Substitutions in a minibinder against a bacterial nucleotidyltransferase

The target is a bacterial nucleotidyltransferase.

Target sequence: MSPNPRKLLDSLENFRKAFDKLESALQIEPDRELVVEGTIQRFETVVELVWKMLKRGLKYEGIHPQTPRETMQQGFAAGWLSNEIVWQDLLDNRNKSSHEYLDDDFVDEYYEEIKGFEAPIKQLLAFLEARYAHLS

Starting binder: MKKLSLFEFFEEIDKILDELNDDKIEEQFNYMLEIVEELKKKGDKESISVARNGLINFGLDNKKYKKEASKLVKELKQ

This is the structural model for those sequences.
């Protein structure tokens, strides 16, 4: 029985929308009161959608990861992800991201780390859009 | 402004942000400010967070009110 692609395609659209908002915020000259805080919030949304998108994509392919770590491992095994160090850092940042926005040094470091994740996430999004283009 | 729940205020903010329009941007910002004032009256952390996030996204998505939104966000510290 062929899997229903509707949830997969909805997730991909939400991922694209959230990524486009993050990318737009990264083009604005940072200020602490608005741009940095807003960029961090948009990044956190994108990270959640990355994991949701990976899980739903793998499920469509018949693979059912139970944890974020397993999801990452299966993404690598499927050839969807490259650069293990970057993706492990992203998983580690997911665990940290909810806590320390008010410390000036933490916020500046976090903002710079977010810039480093833009290209890998963009590559994943574009790959999945190409992979599932025939289902639209 | 009528009594709205926090969730209803959140939905109104999302509507403003989804429909941002240069021709109506002043009206939209004024309506955002009305919502922010009601959320300030509620005063709890969640209401202040909703108000701050609304202003942040308004300022990210238009140039005309970015500086004013930044000032207001600074004033809404938790």
């Amino acid at each position: 029985m062929s899997p229903n692609p509707r949830k997969l395609l909805d997730s991909l659209e939400n991922f694209r929308k959230a990524f486009d908002k993050l990318e737009s915020a990264l083009q604005i000259e940072p200020d602490r009161e608005l741009v940095v805080e807003g960029t961090i919030q948009r990044f956190e949304t994108v990270v959640e959608l990355v994991w949701k998108m990976l899980k739903r994509g793998l499920k469509y392919e018949g693979i059912h990861p139970q944890t974020p770590r397993e999801t990452m491992q299966q993404g690598f095994a499927a050839g969807w992800l490259s650069n293990e160090i970057v993706w492990q850092d992203l998983l580690d940042n997911r665990n940290k991201s909810s806590h320390e926005y008010l410390d000036d040094d933490f916020v500046d470091e976090y903002y710079e780390e977010i810039k480093g994740f833009e290209a890998p996430i963009k590559q994943l999004l574009a790959f999945l859009e190409a992979r599932y283009a025939h289902l639209s | 402004m009528k009594k709205l729940s926090l969730f209803e205020f959140f939905e109104e903010i999302d509507k403003i942000l989804d429909e941002l329009n240069d021709d109506k941007i002043e009206e939209q910002f004024n309506y955002m400010l009305e919502i922010v004032e009601e959320l300030k009256k509620k005063g709890d952390k969640e209401s202040i967070s909703v108000a701050r996030n609304g202003l942040i996204n308004f300022g990210l998505d238009n140039k005309k009110y970015k500086k004013e939104a930044s000032k207001l966000v600074k004033e809404l510290k938790q």

Every structure and outcome here is a computed prediction, with no binding measurement behind it.

Round 1. What do N57E, D61K and V73N do to the starting binder, the first template? Binder Asn57 hydrogen-bonds to target Arg42, Asp61 forms salt bridges with target Lys21 and Arg42, and Val73 grazes target Glu33.

Prediction: The set is severely damaging, leaving no reliable bound structure. Lysine at 61 may repel the positive residues that aspartate attracts, though its effect is not isolated. The template, always the best design so far, stays unchanged.

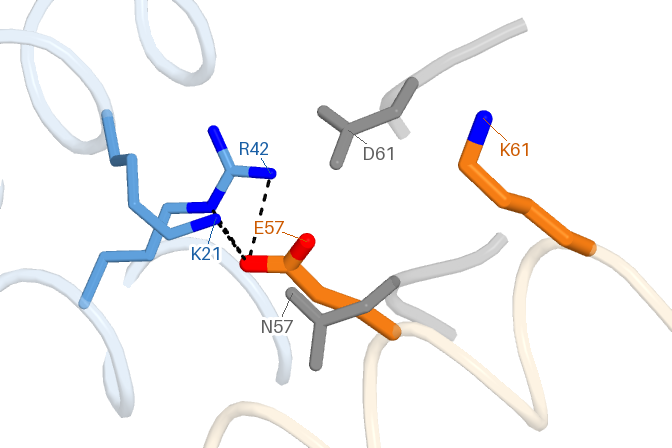
N57E and D61K near target Lys21 and Arg42, with old side chains gray, new ones orange and target residues blue. Dashes in these pictures mark polar contacts in a single prediction; a bond that most other predictions lack is treated as absent in the text.

Round 2. How does N53Y fare, given that binder Asn53 hydrogen-bonds to target Gln41?

Prediction: It comes out behind. Tyrosine only brushes Gln41, so the lost hydrogen bond is the likely cost.

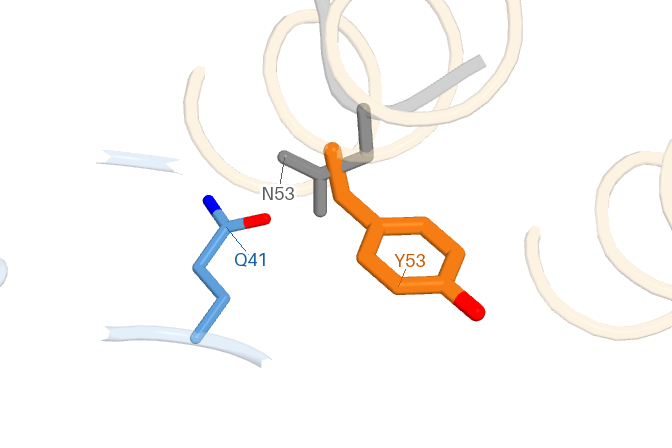
N53Y beside target Gln41.

Round 3. What about N53Q, L55M and K74N? Binder Asn53 bonds to target Gln41, Leu55 grazes target Leu34, and Lys74 rests against target Glu33.

Prediction: The variant falls far behind and cannot be placed reliably. The Gln41 and Glu33 contacts may depend on side-chain length.

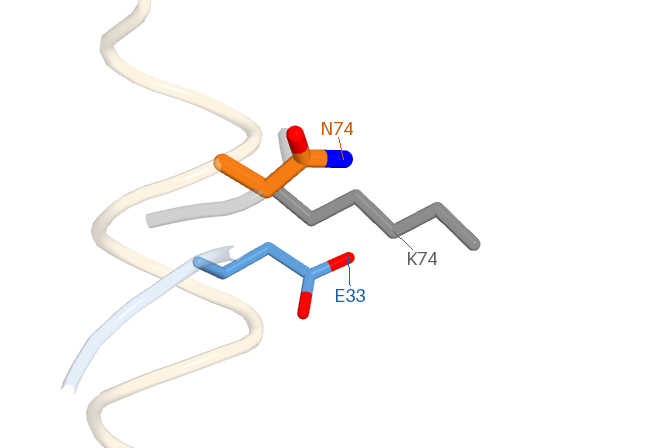
K74N beside target Glu33.

Round 4. What does N57Q do by lengthening the binder amide that hydrogen-bonds to target Arg42?

Prediction: It is tolerated, finishing about level, and is not kept. Gln57 bonds to target Arg42, Gln41 and the Gly38 backbone, but the extra bonds bring no evident gain.

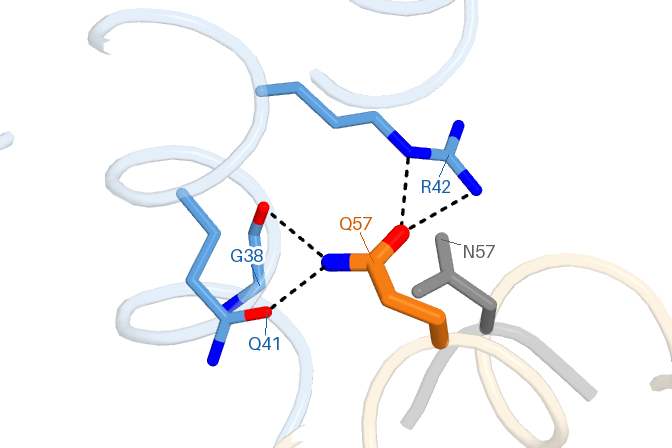
N57Q among target Gly38, Gln41 and Arg42.

Round 5. What follows from I56W, L60P and K74R? Binder Ile56 lies against target Leu34 and Glu37, Leu60 against target Leu34, Val35, Gly38 and Arg42, and Lys74 against target Glu33.

Prediction: Together they are heavily damaging, and no credible complex forms. Proline may distort the binder's third helix, and tryptophan may crowd the interface.

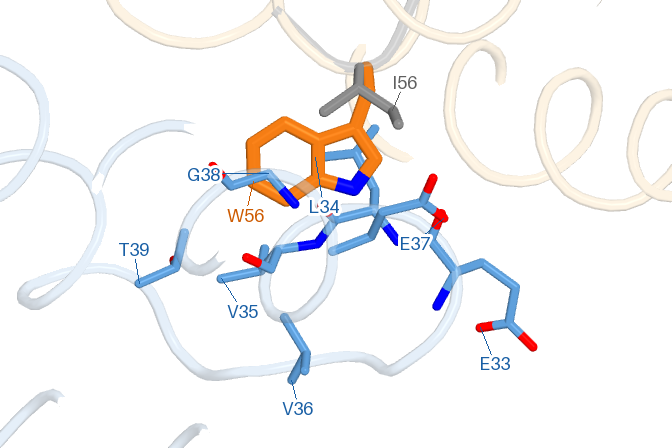
I56W overlaid on the template's pose, near target Leu34 and Glu37.

Round 6. How do I56R, D61V and V73I compare? Binder Ile56 contacts target Leu34 and Glu37, Asp61 pairs with target Lys21 and Arg42, and Val73 skims target Glu33.

Prediction: They come out far behind, with no dependable placement. Putting a charge into a nonpolar contact while removing salt bridges is a plausible cause.

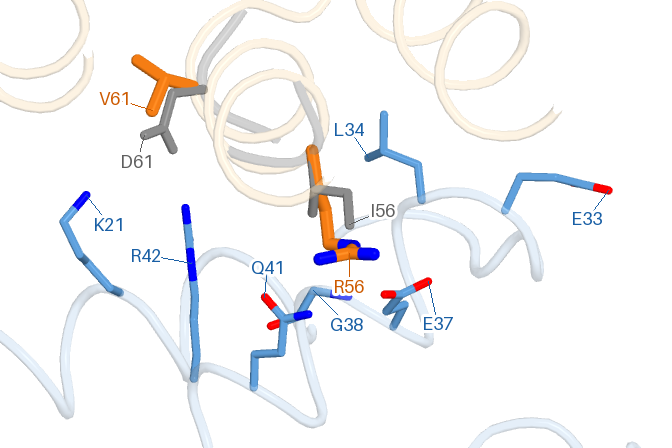
I56R and D61V overlaid on the template's pose, near target Lys21, Leu34, Glu37 and Arg42.

Round 7. What if the binder's fourth helix takes A69F, V73N and K74H? Ala69 just reaches target Leu34, while target Glu33 meets Val73 lightly and Lys74 more fully.

Prediction: The combination is very damaging, and the bound arrangement is uncertain. Phenylalanine may be too bulky, but these modest contacts do not explain the loss.

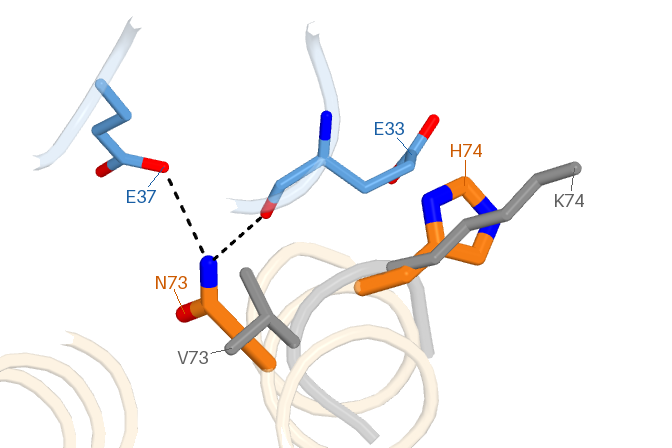
K74H and V73N near target Glu33 and Glu37.

Round 8. What does L60V do alone? Binder Leu60 nestles against target Leu34, Val35, Gly38 and Arg42.

Prediction: It lands far behind, without a trustworthy complex. In this template's pose, the shorter valine probably cannot reach the surface that leucine covers.

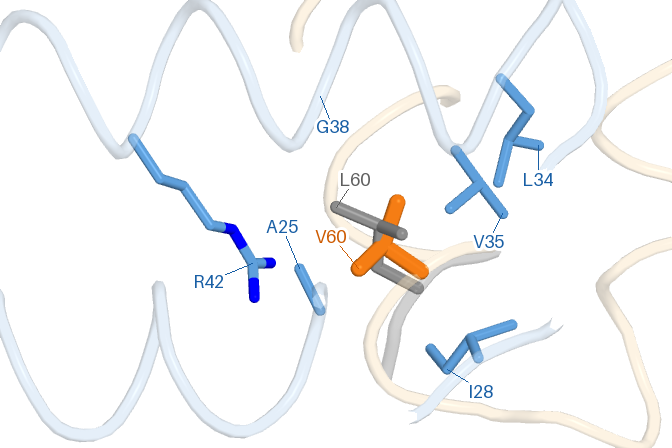
L60V near target Leu34, Val35, Gly38 and Arg42.

Round 9. Where do F9Y, I56R and D61Y lead? Binder Phe9 has no lasting target contact, Ile56 meets target Leu34 and Glu37, and Asp61 pairs with target Lys21 and Arg42.

Prediction: They are severely damaging, and no clear binding mode emerges. As in round 6, arginine at 56 and the loss of aspartate at 61 are suspects that cannot be separated.

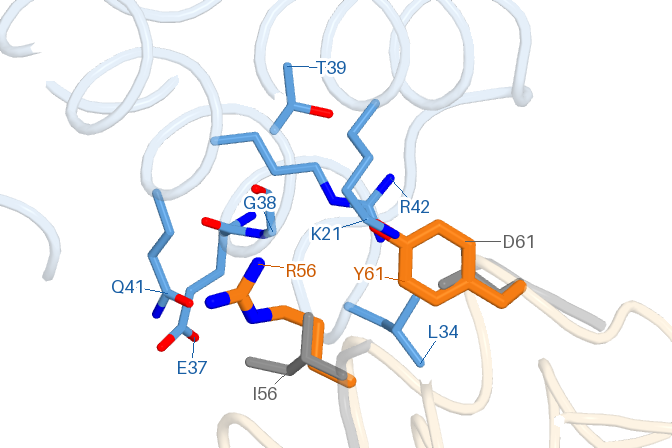
I56R and D61Y overlaid on the template's pose, near target Lys21, Leu34, Glu37 and Arg42.

Round 10. What about N53V, G59S and D61A? Binder Asn53 bonds to target Gln41, Gly59 brushes target Leu34, and Asp61 bridges to target Lys21 and Arg42.

Prediction: The variant trails by a wide margin and has no settled position. Valine and alanine cannot make those polar contacts, which may explain it.

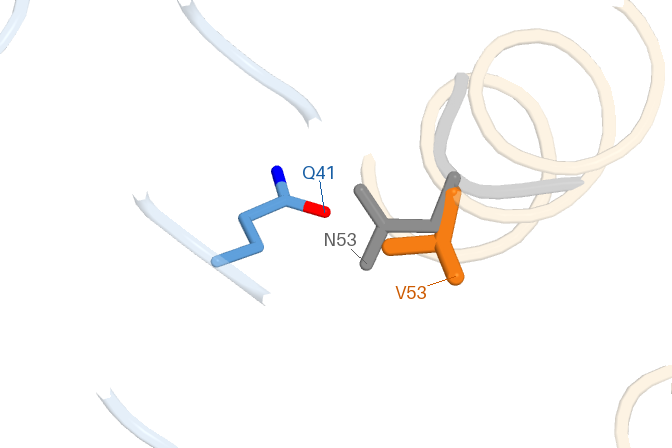
N53V overlaid on the template's pose, beside target Gln41.

Round 11. How does N57L fare where binder Asn57 hydrogen-bonds to target Arg42?

Prediction: This substitution is highly damaging, giving no reliable complex. Since glutamine is tolerated, the position appears to need a side chain that can hydrogen-bond.

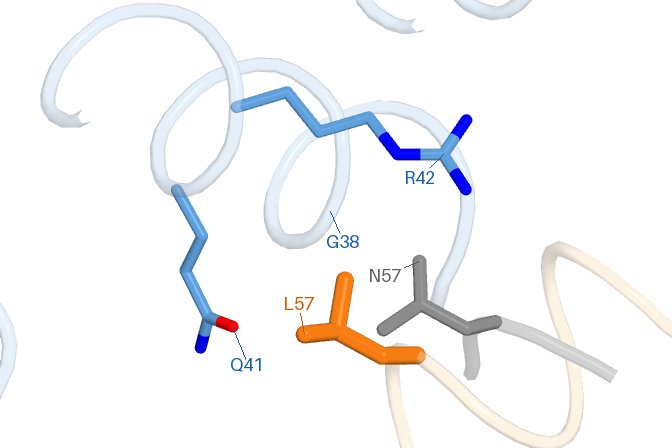
N57L among target Gly38, Gln41 and Arg42.

Round 12. What comes of N57K, L60W and V73R? Binder Asn57 bonds to target Arg42, Leu60 covers the patch around target Val35 and Gly38, and Val73 grazes target Glu33.

Prediction: The design comes out far behind, its placement unresolved. Lysine may repel Arg42, and tryptophan may overfill leucine's space.

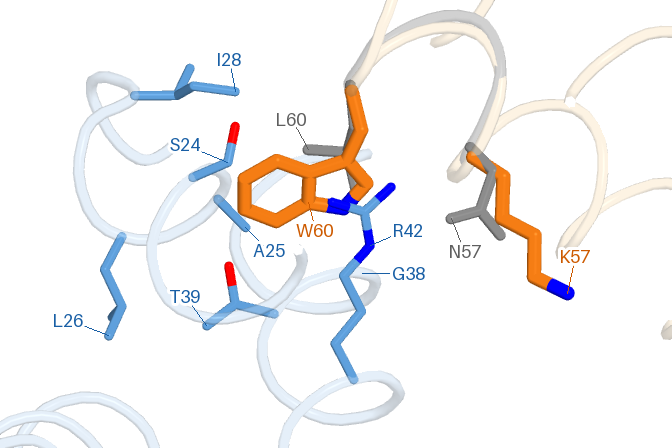
L60W and N57K overlaid on the template's pose, near target Ala25, Ile28, Gly38 and Arg42.

Round 13. What do L60R, D61E and K66E do? Binder Leu60 covers that same patch, Asp61 pairs with target Lys21 and Arg42, and Lys66 with target Asp31.

Prediction: They are strongly damaging, with no convincing bound structure. Like charges may be responsible, with binder Arg60 near target Arg42 and binder Glu66 near target Asp31.

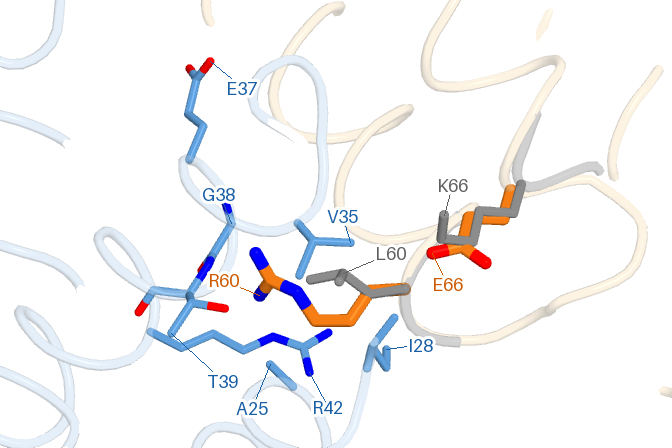
L60R and K66E overlaid on the template's pose, with target Ile28, Val35, Glu37 and Arg42.

Round 14. How do K45Y, N57Q and K66T fare? Binder Lys45 has no lasting target contact, Asn57 bonds to target Arg42, and Lys66 forms a salt bridge with target Asp31.

Prediction: The set is advantageous and becomes the template. The binder shifts, with Thr66 against target Glu33 and Leu34, Gln57 bonding as in round 4, and Tyr45 lacking a steady partner. Binder Asn53 and Ile56 now press on target Gln41, Leu60 trades its contact with target Leu34 for a backbone hydrogen bond to target Arg32, and Lys74 leaves target Glu33. N57Q alone changes little, so the smaller residue at 66 may enable the shift, though nothing isolates it.

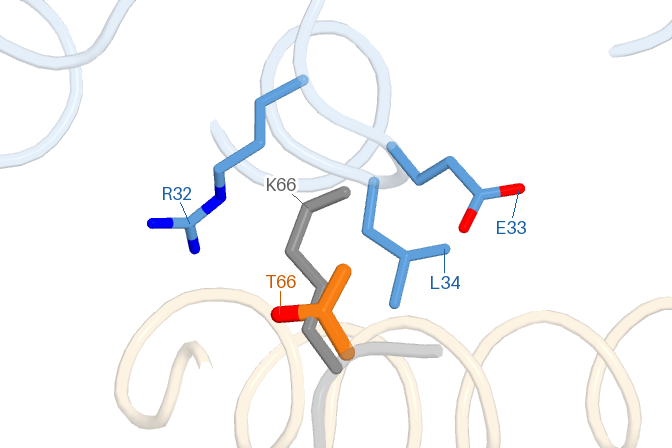
K66T near target Arg32, Glu33 and Leu34, with the old binder overlaid on the new pose.

Round 15. What do R52I, L60Y and T66D do to this template? Binder Arg52 has no steady partner here, Leu60 touches target Ile28, Val35, Gly38 and Arg42 while its backbone bonds to Arg32, and Thr66 meets target Glu33 and Leu34.

Prediction: They fall far behind, with no credible placement. Tyrosine may be too large, and aspartate may repel Glu33.

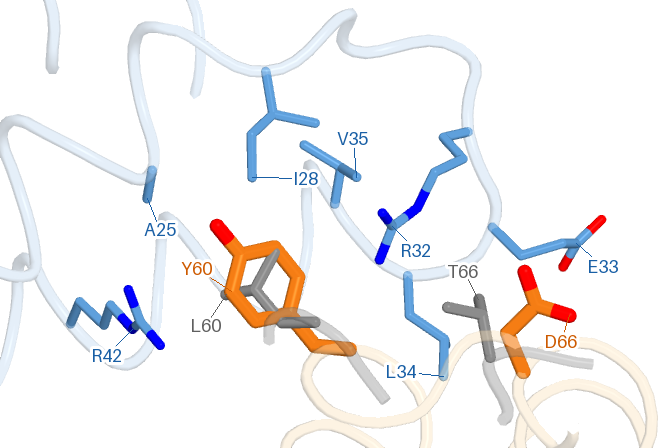
L60Y and T66D near target Ile28, Arg32, Glu33 and Leu34.

Round 16. What does L60V do now, with binder Leu60 touching target Ile28, Val35, Gly38 and Arg42 and bonding to Arg32?

Prediction: It comes out ahead and joins the template. Val60 keeps the backbone bond and contacts target Leu34, while new hydrogen bonds link binder Tyr45 to target Glu100 and binder Thr66 to target Arg32. The contrast with round 8 suggests that the shifted pose, held at Arg32, no longer needs leucine's reach.

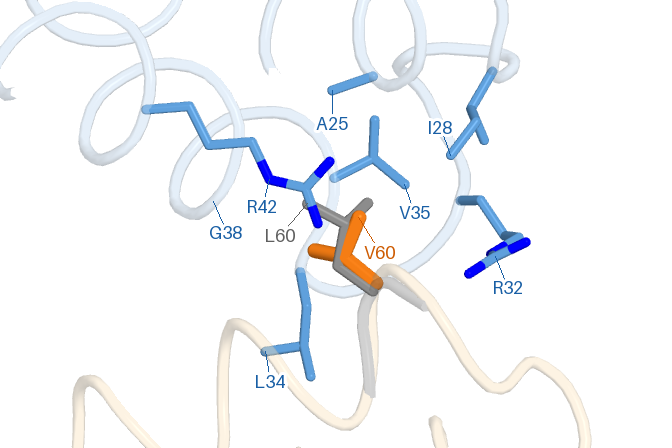
L60V near target Ile28, Arg32, Leu34 and Val35.

Round 17. What about N53Y, G59A and K63P? Binder Asn53 touches and hydrogen-bonds to target Gln41, the Gly59 backbone bonds to target Arg32, and Lys63 leans on that arginine.

Prediction: The trio is advantageous and is carried forward. Ala59 and Pro63 preserve the Arg32 contacts, Tyr53 only skims Gln41, and binder Val60 loses target Leu34. The contacts do not explain the gain. Alanine and proline may stiffen the backbone, perhaps offsetting a tyrosine that is damaging alone in round 2.

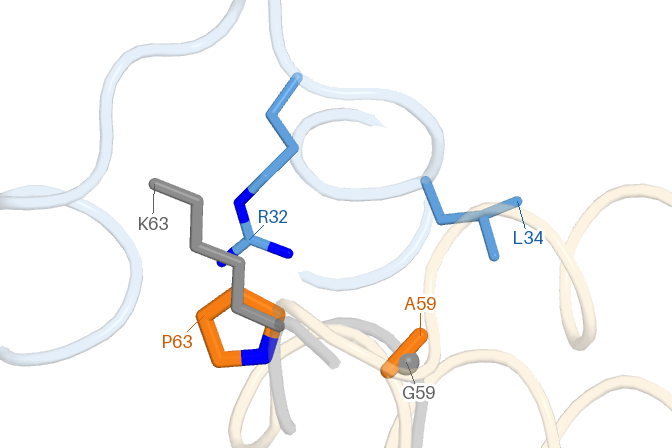
G59A and K63P near target Arg32 and Leu34.

Round 18. What follows from Y53I, A59G and T66F? Binder Tyr53 grazes target Gln41, the Ala59 backbone bonds to target Arg32, and Thr66 bonds to Arg32 while resting on target Glu33.

Prediction: They are severely damaging and are dropped, with no reliable complex. Phenylalanine lacks threonine's hydroxyl and may crowd the target loop, while glycine may loosen the binder's helix.

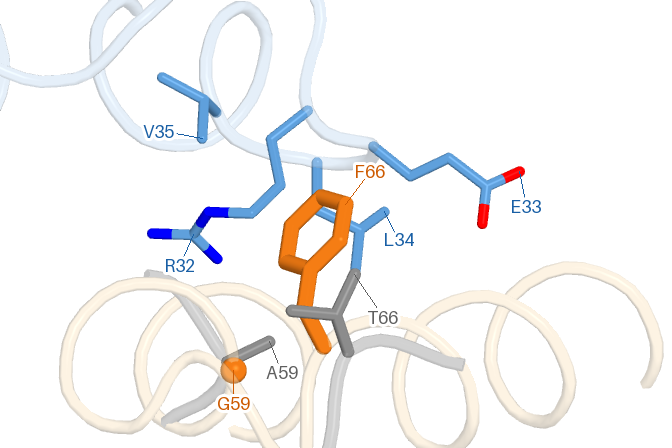
T66F and A59G overlaid on the template's pose, near target Arg32, Glu33 and Leu34.

The best design is the round 17 template, which comes out far ahead of the start in the prediction and has a confidently modelled interface. It carries K45Y, N53Y, N57Q, G59A, L60V, K63P and K66T.

Final binder: MKKLSLFEFFEEIDKILDELNDDKIEEQFNYMLEIVEELKKKGDYESISVARYGLIQFAVDNPKYTKEASKLVKELKQ

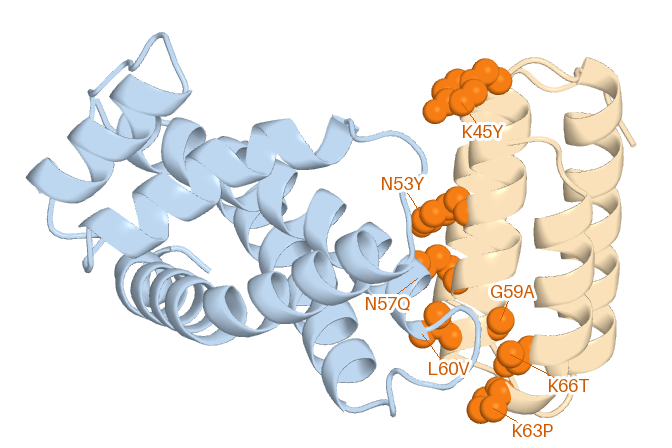
The whole final complex, with the target pale blue, the binder pale orange and side chains that differ from the start as orange spheres.

What does this target want from a binder? On the binder's third helix, the predictions favor nonpolar Ile56 against target Leu34, Glu37 and Gln41, and a neutral amide at 57 bonding to target Gly38, Gln41 and Arg42. Complementary charges surround them: binder Asp61 with target Arg42, Arg52 with target Glu37, Lys74 with target Glu33, and Asp18 with target Lys17.

At the target's Arg32 to Leu34 loop, they favor compact residues. The backbones of binder Ala59 and Val60 bond to Arg32, Pro63 rests against it, and the small polar Thr66 and Ser70 bond to target Arg32 and Glu33 respectively. The preferred size at binder position 60 depends on context, with leucine favored before the shift and valine after.

The predictions disfavor leucine at 57. Less certainly, because these substitutions come in groups, they also argue against charge at 57, tryptophan or arginine at 56, aromatic residues, arginine or proline at 60, acidic or aromatic residues at 66, and replacing binder Asp61.